Nanobody variants against a YCII-related domain-containing protein

Target, a YCII-related domain-containing protein from Alphaproteobacteria: MGVIPEGHTLFVVDIEYVVPFEQIEPVLEPHMAFVKQGYADGHFLCSGPKNPRTGGIVIAIGETLAAIEALMAEDPFVSAGVVKVQITEFAASNRHPVLV

Starting nanobody, numbered sequentially along the chain: QVQLVESGGALVQPGGSLRLSCAASGFEEGISAQRWYRQAPGKEREWVAAIVFGYGIKTYEDSVKGRFTISRDDARNTVYLQMNSLKPEDTAVYYCAAITDPSDRPRGLISWEDHWGQGTQVTVSS

Modelled complex:
């Protein structure tokens, strides 16, 4: 079936560090566990660090902005207050054939 | 109204110990993390330690690792900083900060609001 289910759209989850990396580093392992679970649950399409590494980007799959907000509230980076997150919904009107 | 009150600052000799307290009121269910900062005269404020409530994660700046311990007493709604093996370089005003979700943030934005106490003076001197 399609990678993006009917009724679902895509979300750019723009994660920015708001503290020096020294405070980020101890939270990395729990954050990566959250990310792994997000992929396993079908919430994430792809993700990775920004270049330069001022944070990261996650492309999320979901039905509503509120659902993605609730999901990201479970991220240890968010709980620790070490990031700012901006979530932008967009329609995947044009897609690479592998995302059909 | 939210409030943070630090206490426990004192004059101590090198090698001594102090326990700082940060009592929070009005924040219940709204605090994600609490942090300790310090500011020595003529220097910029620097991060010292943090505790993340939901996960119990404790983090420390390199120069205090092994000497300082952050902890939380849920019953008293208070965060502590136990400072051992104090050095003259630890002399500073110590500030507690609480990290909360702002009540009026735009949809799609997750950002934080910092709340600060008044500070407590720690002096390490012969």

Every structure and binding outcome described here is a computational prediction, and none comes from an experiment.

Design 1. The S32Y variant is predicted to lose binding strength against the running best, which for now is the starting nanobody. Ser32, in the binder's CDR1, only grazes target Ser79. With tyrosine there, no reliable bound arrangement emerges, which suggests that this edge of the interface has little room for an aromatic ring.

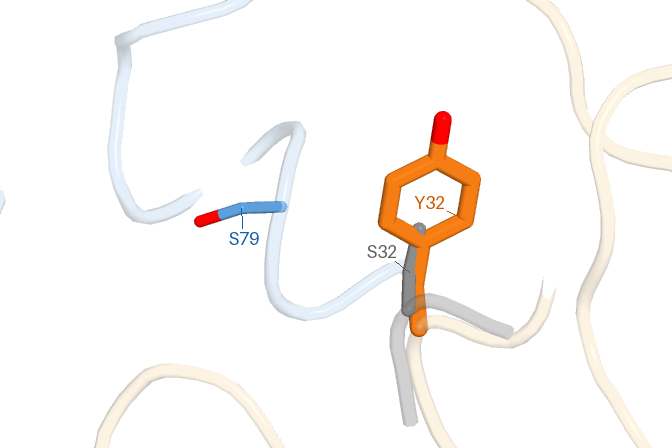
Close-up of S32Y, with the old side chain in gray, the new one in orange and target Ser79 in blue. These views use one predicted model apiece and draw its polar contacts as dashes; the text counts only contacts that most of the models share.

Design 2. With I110G, the binder is expected to grip the target far worse. Ile110, in CDR3, rests against target Val85 and pairs with it through a hydrogen bond between backbones. Glycine could still make that bond, yet the variant cannot be placed with confidence. The likely causes are lost hydrophobic packing and a floppier loop.

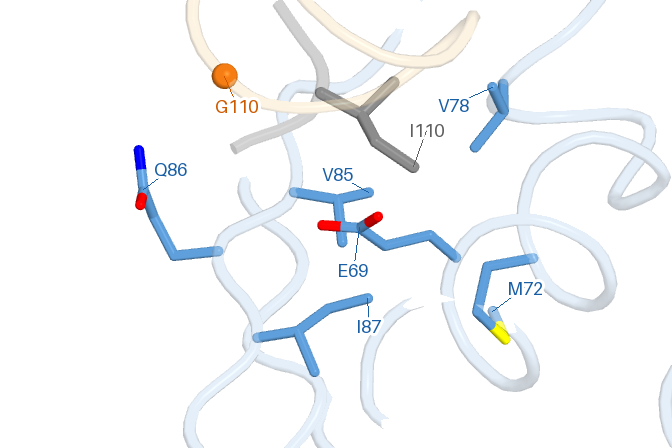
I110G is shown with target Glu69, Met72, Val78, Val85, Gln86 and Ile87.

Design 3. According to the structural model, R35F greatly decreases binding. Arg35, in CDR1, hydrogen-bonds to the backbone of target Ala80 and Gly81, where a helix ends. Helix ends of this kind generally expose carbonyl oxygens that suit arginine. Phenylalanine has no side-chain donor to offer them, which may be why its complex is poorly defined.

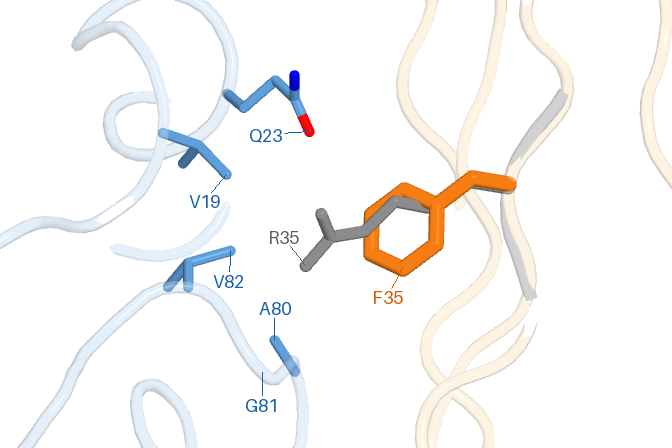
R35F is laid onto the earlier design's pose, beside target Val19, Gln23, Ala80, Gly81 and Val82.

Design 4. The R107G variant probably binds the target worse, as modelled. Arg107, in CDR3, lies against target Leu65, whereas glycine only brushes Leu65, Glu69 and Gln86 of the target. Binder Leu109 also loses its packing against target Gln86. The hydrocarbon stem of arginine seems to provide useful contact, and glycine may loosen the loop as well.

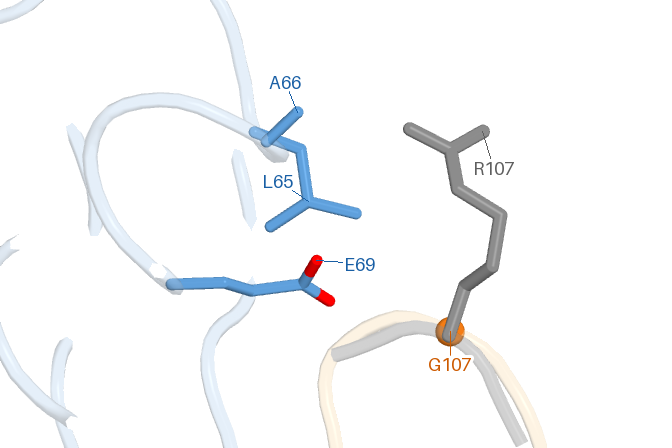
Close-up of R107G with target Leu65, Ala66 and Glu69.

Design 5. The computed affinity conferred by R35L trails that of the running best by a wide margin. Leucine cannot reproduce the hydrogen bonds from binder Arg35 to target Ala80 and Gly81, and the binding mode becomes uncertain. Since aromatic and aliphatic replacements both fare badly, the polar head of arginine is probably what matters.

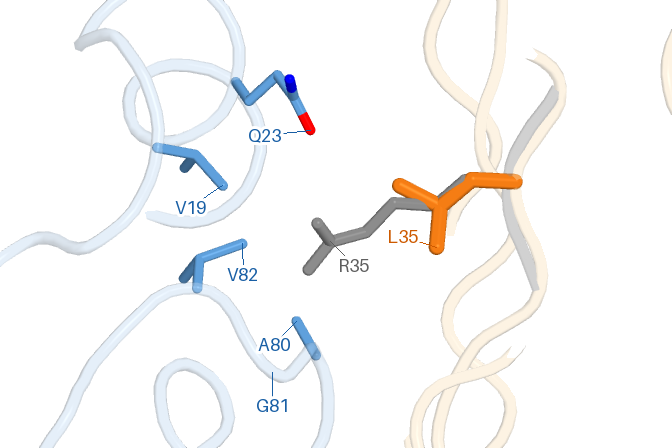
R35L is superimposed on the earlier design's pose, with target Val19, Gln23, Ala80, Gly81 and Val82.

Design 6. The modelled interaction made by the L109P variant loses a great deal of strength. Leu109, in CDR3, sits against Lys84 and Gln86 on a target strand, while binder Gly108 and Ile110 hydrogen-bond to that strand's backbone. The proline variant has no dependable placement. Its ring plausibly both gives up packing and bends the backbone away from the shape needed for pairing.

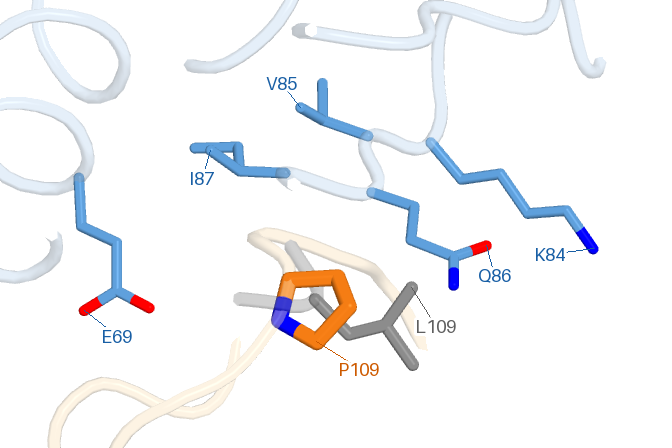
L109P is shown with target Glu69, Lys84, Val85, Gln86 and Ile87.

Design 7. With R107L, the binder is predicted to grip the target about the same, so Arg107 stays. Leucine keeps the contact with target Leu65 and adds target Ala66. Binder Arg105 gains a salt bridge to target Glu69, which binder Ile110 now touches too, while binder Leu109 lets go of target Lys84. Taken with R107G, this suggests that position 107 needs nonpolar surface more than charge.

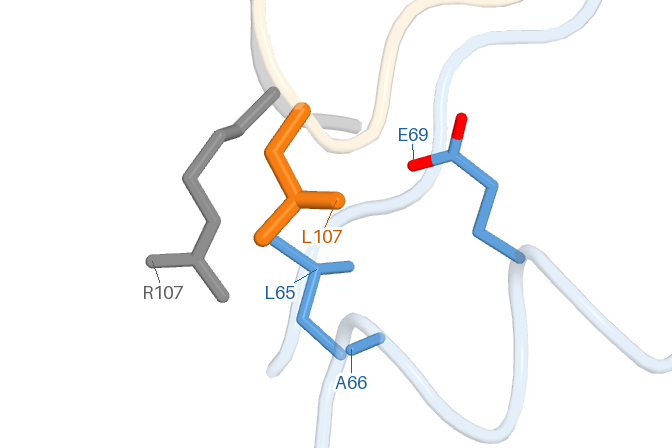
Close-up of R107L with target Leu65, Ala66 and Glu69.

Design 8. In the structural model, I110Y sharply decreases binding. Binder Ile110 supplies packing and backbone pairing at target Val85, but tyrosine yields no trustworthy complex. Alongside the glycine result, this points to a site with a preferred size, where a large ring with a polar tip probably cannot fit.

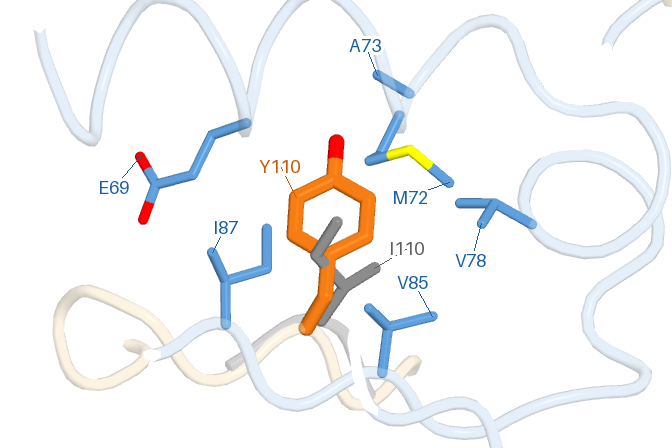
I110Y appears among target Glu69, Met72, Ala73, Val78, Val85 and Ile87.

Design 9. The Y55T variant is expected to bind the target about equally, and the change is not kept. Tyr55, in CDR2, hydrogen-bonds to the backbone of target Glu74 and leans on target Pro76 and Ser79. Threonine retains just a faint touch with Ser79. Those tyrosine contacts apparently add little net strength, so a visible contact need not be an important one.

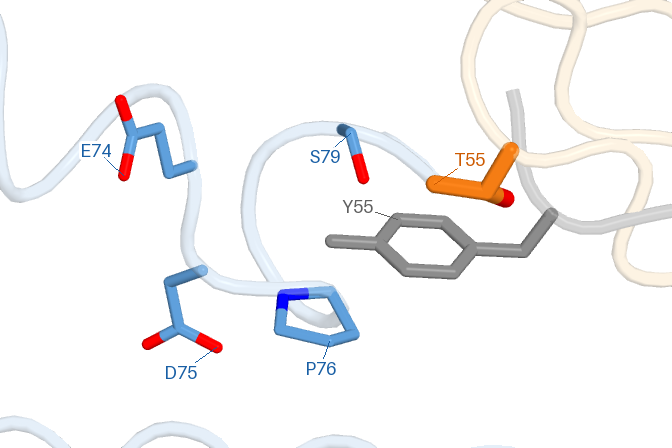
Close-up of Y55T with target Glu74, Asp75, Pro76 and Ser79.

Design 10. The predicted affinity conferred by Y55F roughly equals that of the running best, which keeps its tyrosine. Phenylalanine preserves the ring contacts with target Pro76 and Ser79 but drops the hydrogen bond to target Glu74. This isolates the hydroxyl, which seems dispensable, perhaps because water can satisfy the same backbone group.

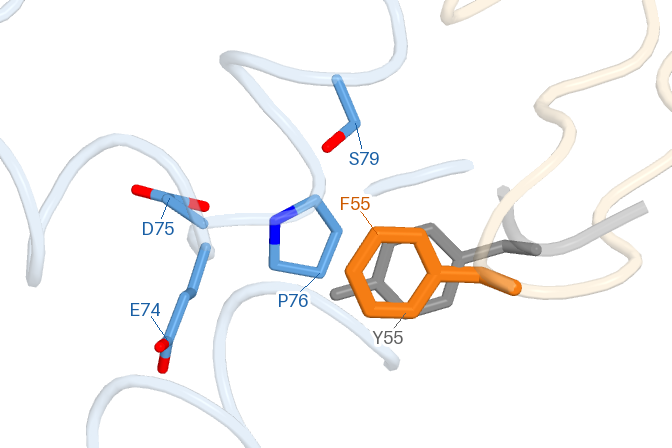
Y55F is shown with target Glu74, Asp75, Pro76 and Ser79.

Design 11. The computed interaction made by the V52Y variant loses strength against the running best. Val52, in CDR2, fits against target Ser79 and Ala80, whereas tyrosine leaves the binder's position in doubt. Those small target residues allow a close approach, and a bulky ring probably holds the surfaces apart.

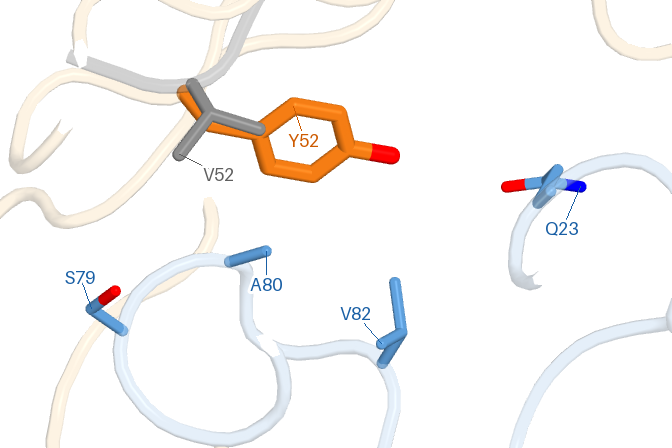
Close-up of V52Y with target Gln23, Ser79, Ala80 and Val82.

Design 12. With D101R, the binder is predicted to grip the target better, and this design becomes the running best. Neither aspartate nor arginine at this CDR3 position makes a lasting target contact here, and binder Leu109 loses its packing against target Gln86, so the contacts do not explain the gain. One possibility is that reversing the charge suits a target surface bearing Glu69, Glu74 and Asp75.

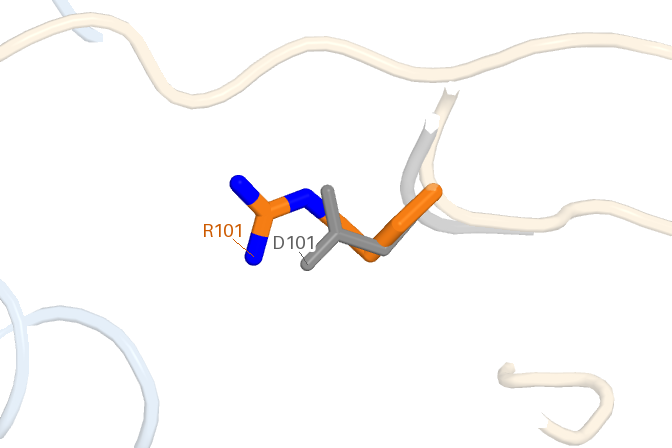
Close-up of D101R, with no target residue near enough to be drawn.

Design 13. According to the structural model, I110V decreases binding relative to the running best, which now carries D101R. Valine keeps isoleucine's packing against target Val78 and Val85 and its backbone pairing, and adds target Glu69 and Ala73. Elsewhere, binder Ser32 engages target Ser79 and binder Ile57 reaches target Val27, but binder Val52 leaves Ser79 and binder Trp112 releases target Gly81 and Val83. The shorter side chain may reseat the binder in a poorer overall fit.

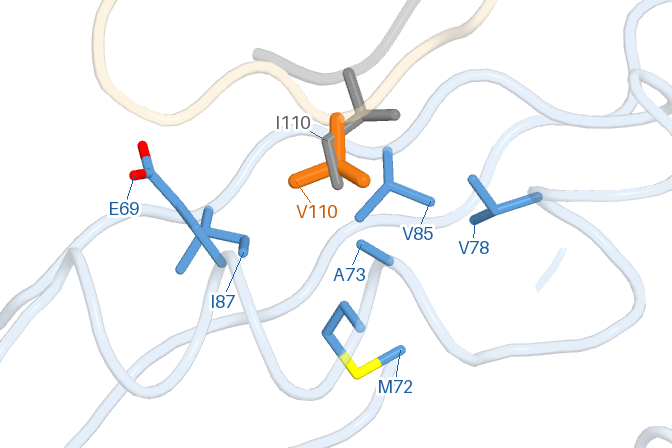
I110V appears among target Glu69, Met72, Ala73, Val78, Val85 and Ile87.

Design 14. The I110G variant, this time built on D101R, is expected to bind the target far worse. Glycine removes the side chain that meets target Val78 and Val85, and again no convincing complex forms in the model. Whatever binder Arg101 contributes, it does not appear to make up for that packing.

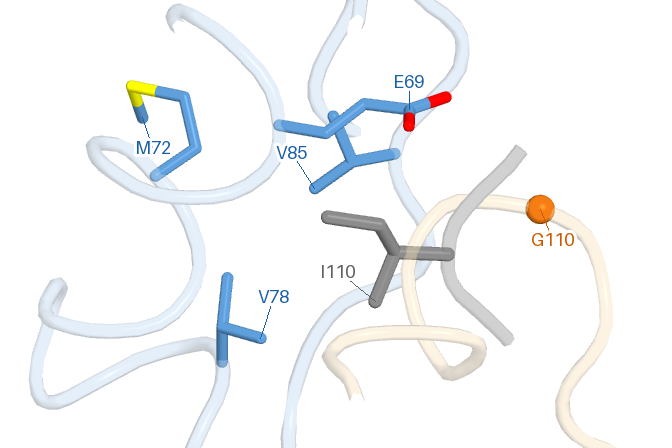
Close-up of I110G with target Glu69, Met72, Val78 and Val85.

Design 15. The modelled affinity conferred by P106N trails that of the running best. Neither residue at this CDR3 position touches the target consistently. Binder Trp112 loses target Val78, although binder Ile110 gains target Glu69 and Met72 and binder Ser32 hydrogen-bonds to the backbone of target Ser79. These mixed shifts give no clear explanation, but proline's rigidity may help hold the loop in its binding shape.

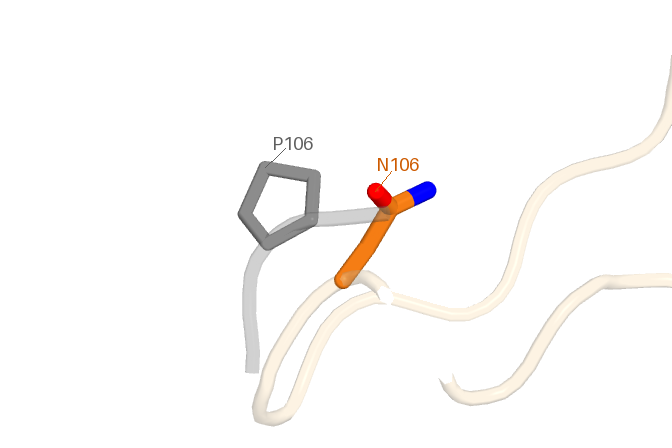
P106N is shown without target residues, as none lies close enough.

Design 16. The interaction made by the I110D variant is predicted to be far weaker than that of the running best. Aspartate puts a charge where binder Ile110 meets target Val78 and Val85, and the bound geometry becomes unreliable. Burying a carboxylate among nonpolar groups is costly, and repulsion from target Glu69 may add to the penalty.

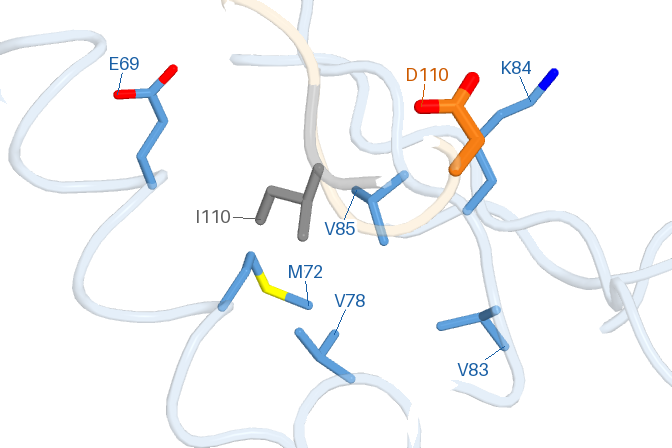
I110D is laid onto the earlier design's pose, with target Glu69, Met72, Val78, Val83, Lys84 and Val85.

Design 17. With D114T, the binder is computed to grip the target better, and the change joins D101R in the running best. Position 114, in CDR3, has no persistent target contact before or after, so direct contacts cannot account for the result. Removing another negative charge may ease the approach to an acidic surface, or threonine may favor a helpful loop conformation.

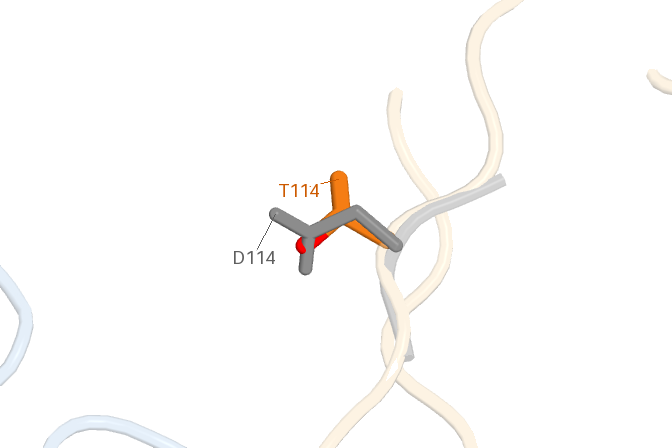
Close-up of D114T, where no target residue is close enough to appear.

Design 18. According to the structural model, W112S increases binding, and the change is carried forward. Trp112, in CDR3, lies against target Val78 and Gly81 and hydrogen-bonds to the backbone of target Val83, whereas serine only skims Val78 and Gly81. However, binder Arg101 now reaches target Val78 and hydrogen-bonds to the backbone of target Ala73, and binder Ile110 gains target Met72. Binder Tyr55 gives up packing against target Glu74. The likely reading is that removing the large indole lets Arg101 settle onto the target.

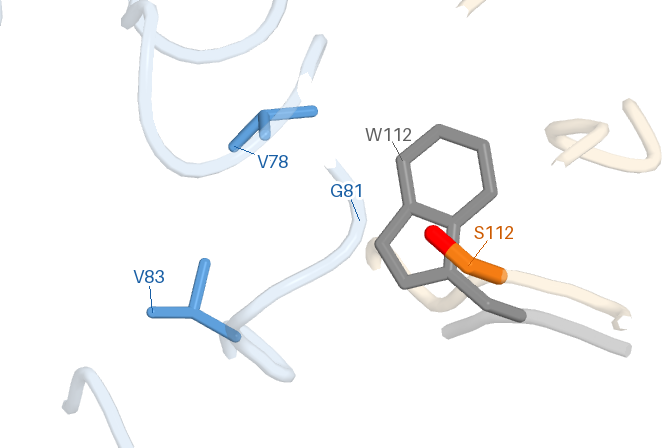
W112S is shown with target Val78, Gly81 and Val83.

The best design overall combines D101R, W112S and D114T, and is predicted to bind far better than the start. Its sequence is: QVQLVESGGALVQPGGSLRLSCAASGFEEGISAQRWYRQAPGKEREWVAAIVFGYGIKTYEDSVKGRFTISRDDARNTVYLQMNSLKPEDTAVYYCAAITRPSDRPRGLISSETHWGQGTQVTVSS

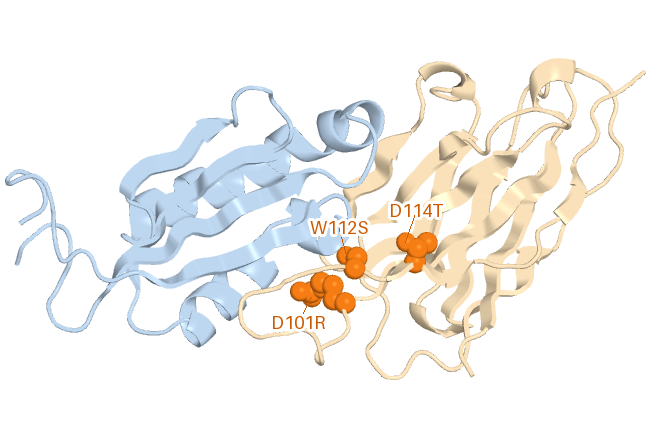
The whole final complex, with the target in pale blue, the binder in pale orange and the side chains that differ from the start as orange spheres.

The predictions favor a binder whose CDR3 runs along the target strand from Lys84 to Ile87, with binder Gly108 and Ile110 making backbone hydrogen bonds. Binder position 110 needs a closely fitting hydrophobic side chain: isoleucine does best, valine is worse, and glycine, tyrosine and aspartate are far worse. Beside it, leucine is strongly preferred to proline at 109, position 107 accepts arginine or leucine against target Leu65 but suffers with glycine, and proline is preferred to asparagine at 106.

The other predicted anchor is binder Arg35, which bonds to the backbone of target Ala80 and Gly81 and should not be traded for a hydrophobic residue. Binder positions 32 and 52, close to target Ser79, favor their compact serine and valine over tyrosine. Binder position 55 is tolerant, taking tyrosine, phenylalanine or threonine about equally.

In the rest of CDR3, the predictions favor arginine at 101 and threonine at 114 over aspartate, and a small serine at 112, which is tested only with those two changes present. The main things to avoid are disturbing the strand pairing, losing the hydrogen bond donors at binder position 35, and crowding the end of the target helix with large rings.